The target was an outer membrane lipoprotein from Nitrospirota, or possibly one domain of that protein. The site in question was a largely helical surface bordered by loops, where tyrosines and aliphatic side chains lay among polar and charged groups.

The target sequence was: MEMKKSTWRKGVILSILALLLTSPLMAEENPYDKAVRAYMKKDFRTAVKYLKEYVAQKPDAQAYYLLGYALYKQKRHAESAKYFEEAYILDPNISPVITK

The binder, a nanobody (VHH) of 116 residues, began as: EVQLVESGGGQVETGGSLRLSCQASGSLSSFESVAWFRQRPGKEREFVATIMLSTGFITYGSSVKGRFTISRDNAKSTVYLQMNSLKPEDTAVYYCYADKGTDESWGQGTQVTVSS

Folding the sequences together gives this model.
Amino acid sequence: MEMKKSTWRKGVILSILALLLTSPLMAEENPYDKAVRAYMKKDFRTAVKYLKEYVAQKPDAQAYYLLGYALYKQKRHAESAKYFEEAYILDPNISPVITK
Amino acid sequence: EVQLVESGGGQVETGGSLRLSCQASGSLSSFESVAWFRQRPGKEREFVATIMLSTGFITYGSSVKGRFTISRDNAKSTVYLQMNSLKPEDTAVYYCYADKGTDESWGQGTQVTVSS
Repeated sequence: MEMKKSTWRKGVILSILALLLTSPLMAEENPYDKAVRAYMKKDFRTAVKYLKEYVAQKPDAQAYYLLGYALYKQKRHAESAKYFEEAYILDPNISPVITK
Repeated sequence: EVQLVESGGGQVETGGSLRLSCQASGSLSSFESVAWFRQRPGKEREFVATIMLSTGFITYGSSVKGRFTISRDNAKSTVYLQMNSLKPEDTAVYYCYADKGTDESWGQGTQVTVSS
């Protein structure tokens, strides 16, 4: 036997452990869906957090618009205006009208 | 207090369509938003679609985008959910939700069942 049992088994164990450590990540809810749920509960701070996470992955006009609204609800008007502008750049047909 | 009455639920085959209606007891112009939520068997209530009524802004949950369409008819004080390309996983109780800024209202729900 040209190989020691312990050396061969240690290599197999390390390979098995590497496979187990690379197990699929648990499924996570889409940040957009989390943000909308938070927004509907009037948790605008949480909505802004998840919307920023979502748009960091890919620009999205509807996500930028909702982000602008969530910031408006927090009275963060300068930030709100910047995100409404981003939404309008991506979709010029999106309405920027703010409700009273 | 605003009353919300859902209708249009029922049983439909996979790939079929249904239109849900949510009729409000007052003018839609008094709301900030109207939304649809659903509760699938054994799951928590989840967002489906919303319309912000003063602006017309619309957005959808990721699982229904491209298949469902929210719309309104101000004259009938009604918000609709057109559901196309239905799948068995769309089987749920669908709830209408209205936000007036200071308070909120929920409908009693309407059952949608999508068979294979």

Residues are numbered sequentially along each chain, not by an antibody scheme. All structures were computed rather than measured, and the effect of each mutation was deduced from the predicted interface. Each candidate was made from, and compared with, the parent sequence, meaning the best design up to that point. The starting nanobody had no reliable predicted position on the target.

The first candidate, K100R in CDR3, left computed binding essentially unchanged. Arginine kept the lysine's positive charge and offered more hydrogen-bond donors, but it found no lasting partner on the target. The starting design remained the parent sequence.

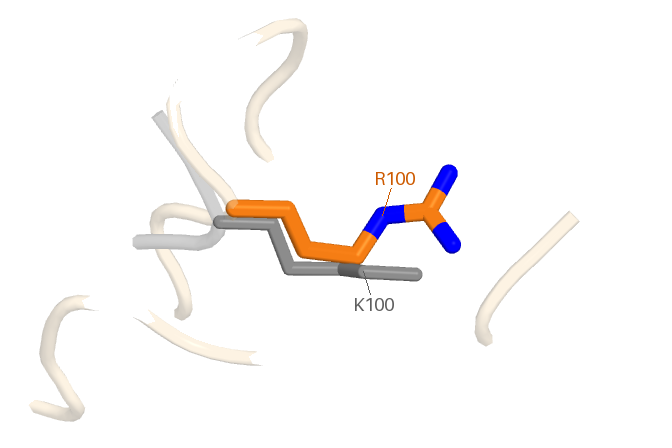
K100R is shown with the old side chain in gray and the new one in orange; target residues, blue in the close-ups, are too distant to appear here. Only one of the repeated predictions is pictured each time, with dashes for its possible hydrogen bonds; some don't hold up in repeat predictions, and the text doesn't count them.

G101W, at the next position in CDR3, was predicted to destabilize the complex. It put a bulky indole where the flexible glycine had no side chain. Neither version settled into a dependable pose, so no particular contact could account for the loss.

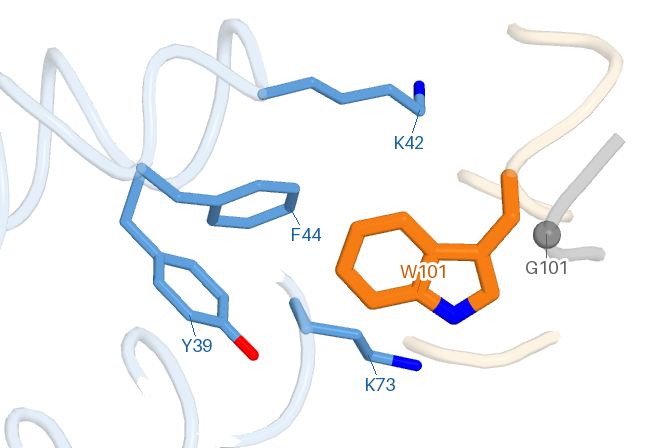
G101W is shown with target residues Tyr39, Lys42, Phe44 and Lys73.

With E32D in CDR1, computed binding went down. The mutation preserved the negative charge while drawing it closer to the backbone. The binder's placement remained uncertain, and the structural cause could not be identified.

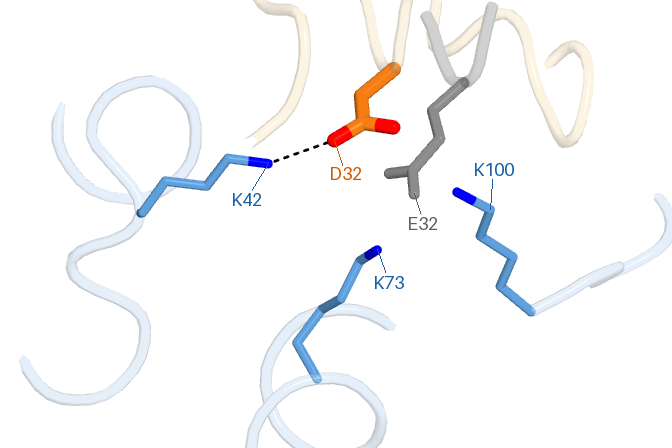
E32D is shown with the target's Lys42, Lys73 and Lys100.

D99L in CDR3 gave a poorer predicted binder. Exchanging a carboxylate for a hydrocarbon removed any possibility of a salt bridge at this position, although without a well-defined complex that could only be a tentative explanation.

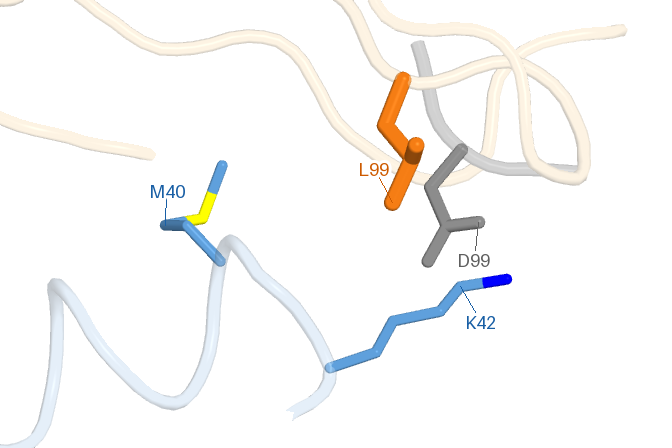
D99L is shown with target residues Met40 and Lys42.

The modelled interaction became weaker with G101E, which added a negative charge to CDR3 and left the docking unresolved. Since two very different side chains had both fared worse than glycine, the loop may have depended on its small size or backbone freedom.

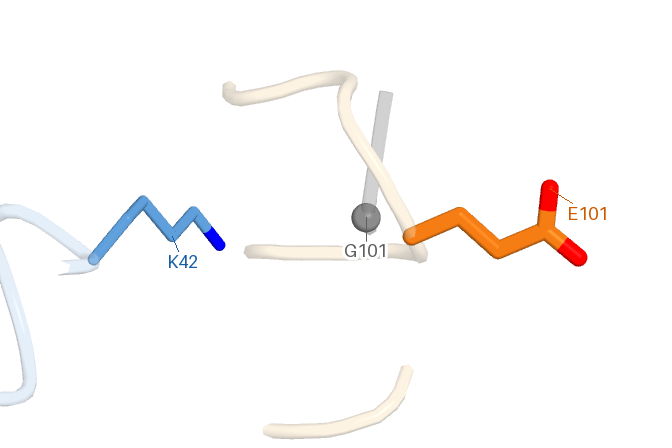
G101E is shown with the target's Lys42.

T59S in CDR2 brought a predicted loss. Serine retained the hydroxyl of threonine but lacked its methyl group, and again there was no trustworthy pose from which to read a cause. None of the mutations to this point was kept.

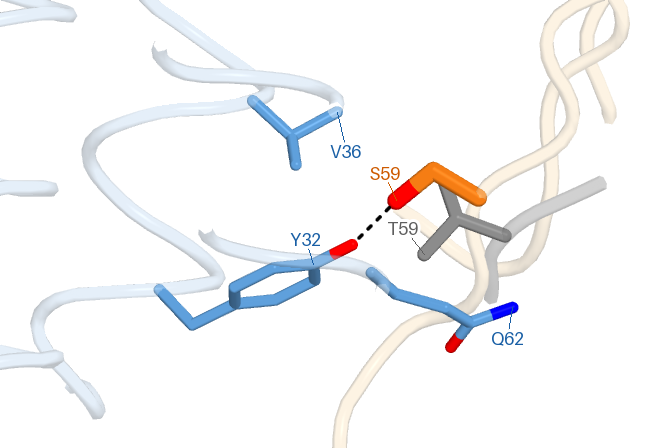
T59S is shown with target residues Tyr32, Val36 and Gln62.

T50M, also in CDR2, was predicted to stabilize the complex. The binder now took up a defined position, with its Met50 resting against the target's Tyr39 and Met40. Methionine is longer, more flexible and less polar than threonine, and it plausibly reached a hydrophobic patch that could anchor the nanobody. This candidate became the parent sequence.

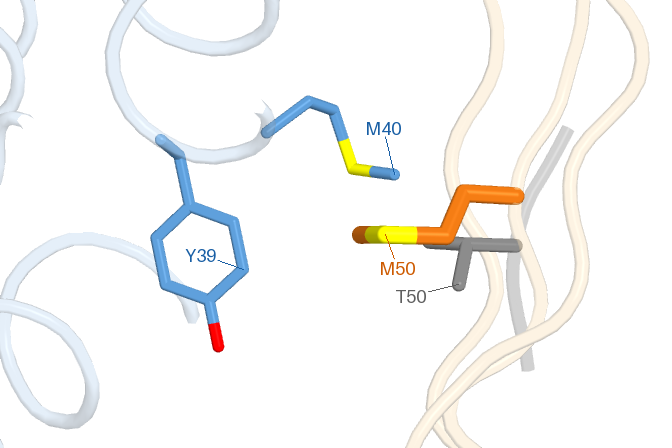
T50M is shown with target residues Tyr39 and Met40.

Computed binding went up with S54A in CDR2. The binder's serine had only grazed the target's Tyr69, and the alanine made similarly light contact with Ile98. Removing a hydroxyl may have suited these fairly nonpolar surroundings, but such faint contacts explained little. The mutation was carried forward alongside T50M.

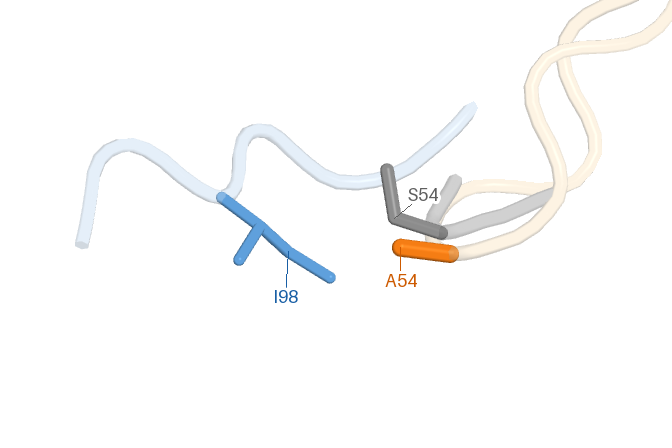
S54A is shown with the target's Ile98, the old binder superimposed on the new pose.

D99E in CDR3 produced a large predicted loss and was discarded. Both aspartate and glutamate formed a salt bridge with the target's Lys42. Elsewhere, the binder's Phe47 gained contact with target Met40, while its Thr59 came away from target Tyr32. Accommodating the extra methylene may have shifted the binder, so preserving an ion pair was no guarantee of preserving the fit.

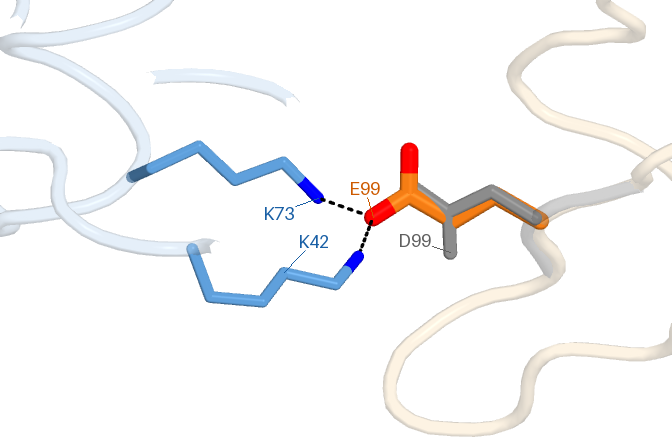
D99E is shown with target residues Lys42 and Lys73, the old binder overlaid on the new pose.

A35V in CDR1 made the modelled interaction much weaker. Valine pressed against the target's Met40, which alanine had merely brushed, and the binder's Glu32 gained a hydrogen bond to target Tyr69. However, the binder's Tyr97 lost its own packing against Met40. The branched side chain seemed to crowd out a more useful neighbor, and alanine was retained.

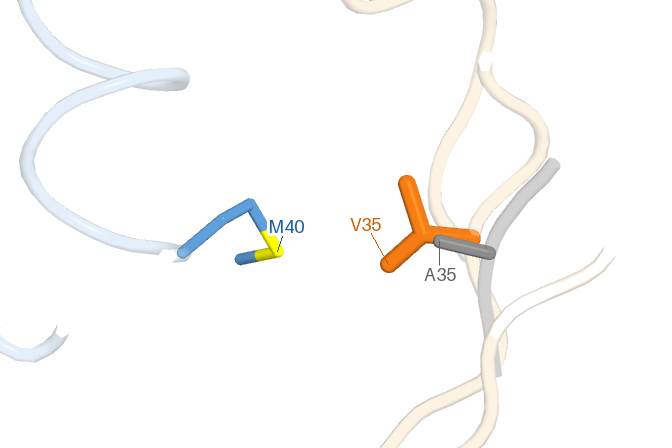
A35V is shown with the target's Met40.

F57I in CDR2 was predicted to destabilize the complex severely. The binder's Phe57 had lain against the target's Gln62 and Tyr65, with its backbone hydrogen-bonded to target Ser95. With isoleucine, the complex no longer had a reliable pose. A side chain branched close to the backbone was apparently no substitute for the flat ring, despite being hydrophobic.

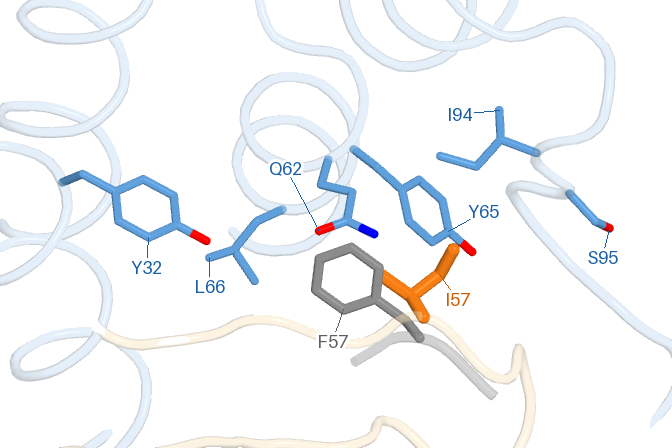
F57I is shown with target residues Tyr32, Gln62, Tyr65, Leu66, Ile94 and Ser95.

F57W yielded a far poorer predicted binder. Tryptophan kept the contact with target Tyr65 and reached Leu66 and Ile94, but gave up the packing on Gln62 and the backbone hydrogen bond to Ser95. The larger ring probably had to sit differently, suggesting that shape mattered as well as aromatic character. Phenylalanine stayed in the parent sequence.

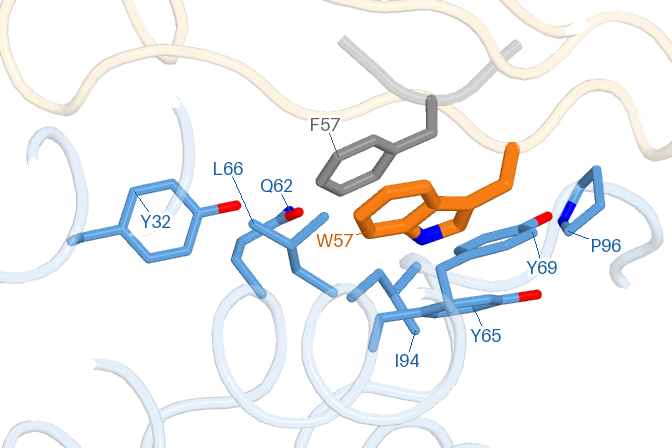
F57W is shown with target residues Tyr32, Gln62, Tyr65, Leu66, Tyr69, Ile94 and Pro96.

Computed binding fell with F31L in CDR1, and the mutation was dropped. Neither side chain touched the target consistently. The binder's Met50 regained packing against target Tyr39, which had lapsed in the parent sequence, and its Ser62 gained a hydrogen bond to target Asn30. These contacts did not explain the loss, which may have arisen within the loop itself.

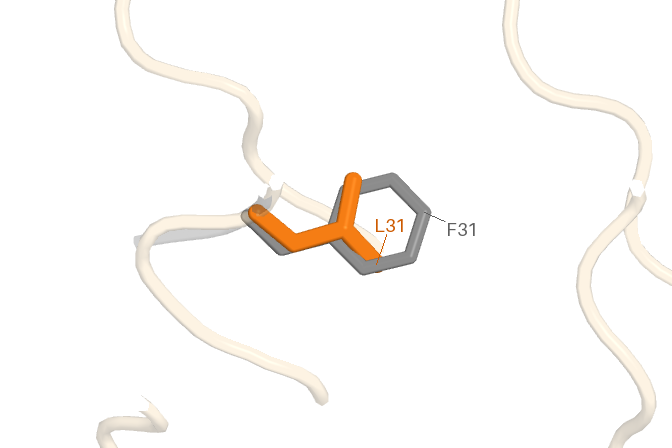
F31L is shown with no target residue near enough to be drawn.

S33T in CDR1 gave a predicted gain. Like the serine before it, threonine only skimmed the target's Met40, and the differences lay elsewhere. The binder's Glu32 formed a hydrogen bond with target Tyr69, while its Phe47 and Met50 packed against target Met40 and Tyr39, respectively. The added methyl group may have steadied the loop and helped seat the surrounding residues. S33T joined the parent sequence.

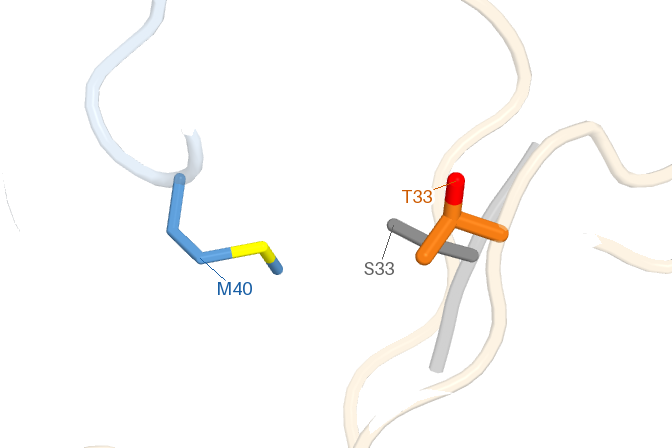
S33T is shown with the target's Met40.

I58T in CDR2 had no appreciable effect on the modelled interaction. Both residues hydrogen-bonded to the target's Gln62 through the backbone, which probably explained why a polar side chain served as well as a nonpolar one. The parent sequence kept its isoleucine.

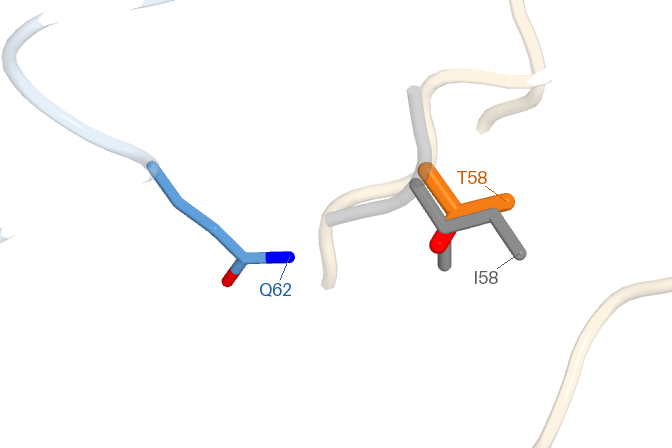
I58T is shown with the target's Gln62.

E32D, now made in a parent sequence with a defined pose, was predicted to destabilize the complex. The binder's Glu32 had made a hydrogen bond to target Tyr69 and a salt bridge with Lys73, whereas aspartate held no persistent contact. The charge was the same, but the shorter side chain apparently could not deliver it to these partners. Glutamate was retained.

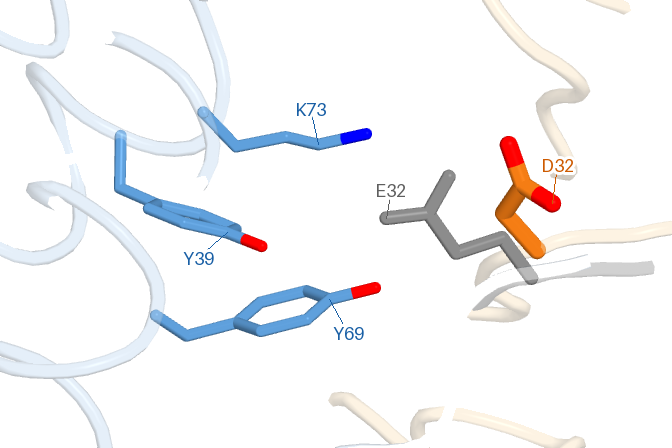
E32D is shown with target residues Tyr39, Tyr69 and Lys73.

F57L in CDR2 sent computed binding sharply down and was not kept. In this parent sequence, phenylalanine packed against the target's Gln62, Tyr65 and Leu66, and leucine failed to reach Leu66. The binder's Thr55 gained contact with target Tyr69, but its Glu32 lost the hydrogen bond to that residue. Together with isoleucine and tryptophan, this pointed to a space closely matched to a phenyl ring.

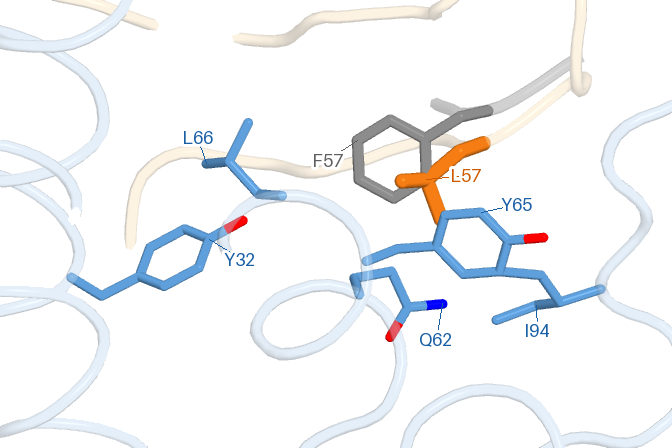
F57L is shown with target residues Tyr32, Gln62, Tyr65, Leu66 and Ile94.

M52F in CDR2 caused a large predicted loss and was set aside. Phenylalanine kept methionine's contacts with target Tyr39 and Tyr69 and added Leu66, while the binder's Thr55 and Phe57 also engaged Tyr69. In exchange, the binder lost the Glu32 hydrogen bond to Tyr69, the packing of Phe47 on Met40, and that of Met50 on Tyr39. The rigid ring appeared to make room for itself at the expense of the wider interface.

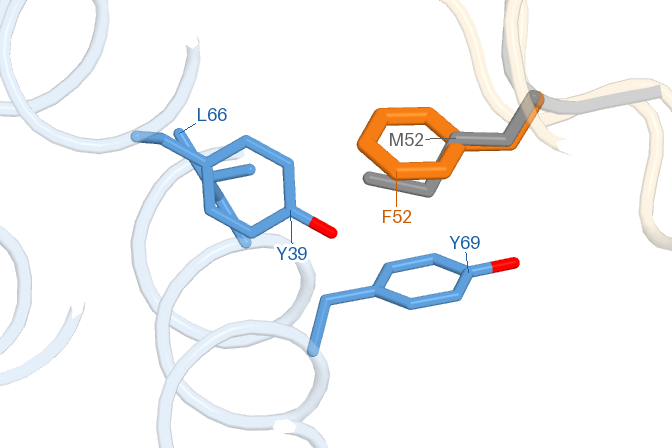
M52F is shown with target residues Tyr39, Leu66 and Tyr69, the old binder superimposed on the new pose.

With M52L, the modelled interaction became stronger, and the mutation was kept. Leucine packed against the same target residues as methionine, Tyr39 and Tyr69, so a change of partners could not explain the gain. It may have filled the space with less flexibility to lose than methionine and without the bulk of phenylalanine.

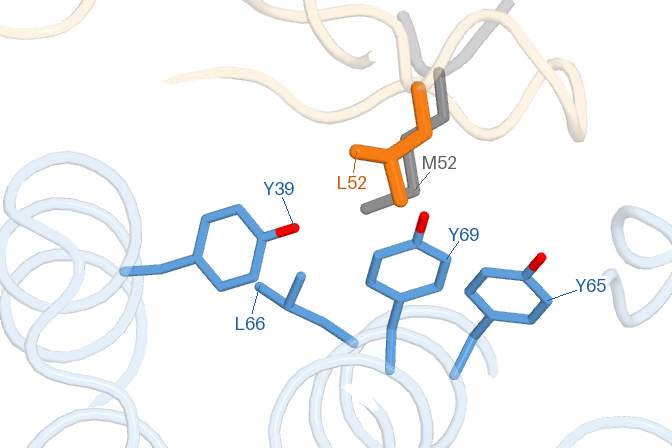
M52L is shown with target residues Tyr39, Tyr65, Leu66 and Tyr69.

The best design overall carried S33T/T50M/M52L/S54A. It was a far better predicted binder than the starting nanobody, and its interface was modelled with confidence.

Its sequence was: EVQLVESGGGQVETGGSLRLSCQASGSLSSFETVAWFRQRPGKEREFVAMILLATGFITYGSSVKGRFTISRDNAKSTVYLQMNSLKPEDTAVYYCYADKGTDESWGQGTQVTVSS

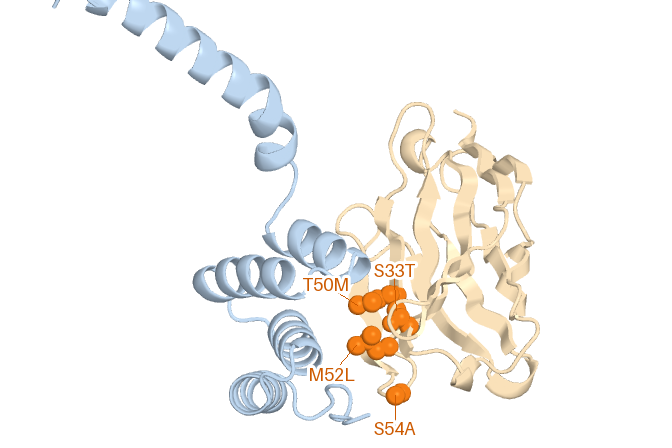
The final complex is shown with the target in pale blue, the binder in pale orange, and the side chains that differ from the start as orange spheres.

The predictions favored a closely fitted hydrophobic interface, built mainly from CDR2 with help from the framework and CDR3. The binder's Met50 and Leu52 covered target Tyr39, with Leu52 also meeting Tyr69, while its Phe37, Phe47 and Tyr97 gathered around target Met40 and Phe47 also touched Val36. Binder position 57 called for phenylalanine, which packed against target Gln62, Tyr65 and Leu66 and made a backbone hydrogen bond to Ser95.

Among the polar contacts, the predictions favored acids of the appropriate length: glutamate at binder position 32 for target Tyr69 and Lys73, and aspartate at 99 for Lys42. The binder's Thr55, Thr59 and Ser62 hydrogen-bonded to target Tyr65, Tyr32 and Asp33, respectively, and Thr55 also lay against Ile98. Position 58 bound target Gln62 through its backbone and tolerated threonine. Threonine at 33 and alanine at 54 were preferred despite little direct contact.

The changes to avoid, according to these predictions, were extra bulk at binder positions 35 and 52, smaller or larger hydrophobic replacements for Phe57, and swaps of acid length at 32 or 99. Replacing Phe31 was also unfavorable, as was replacing Thr59 or Gly101, though the latter two were tested only before a pose emerged. A new local contact was of little predicted value when it displaced others around it.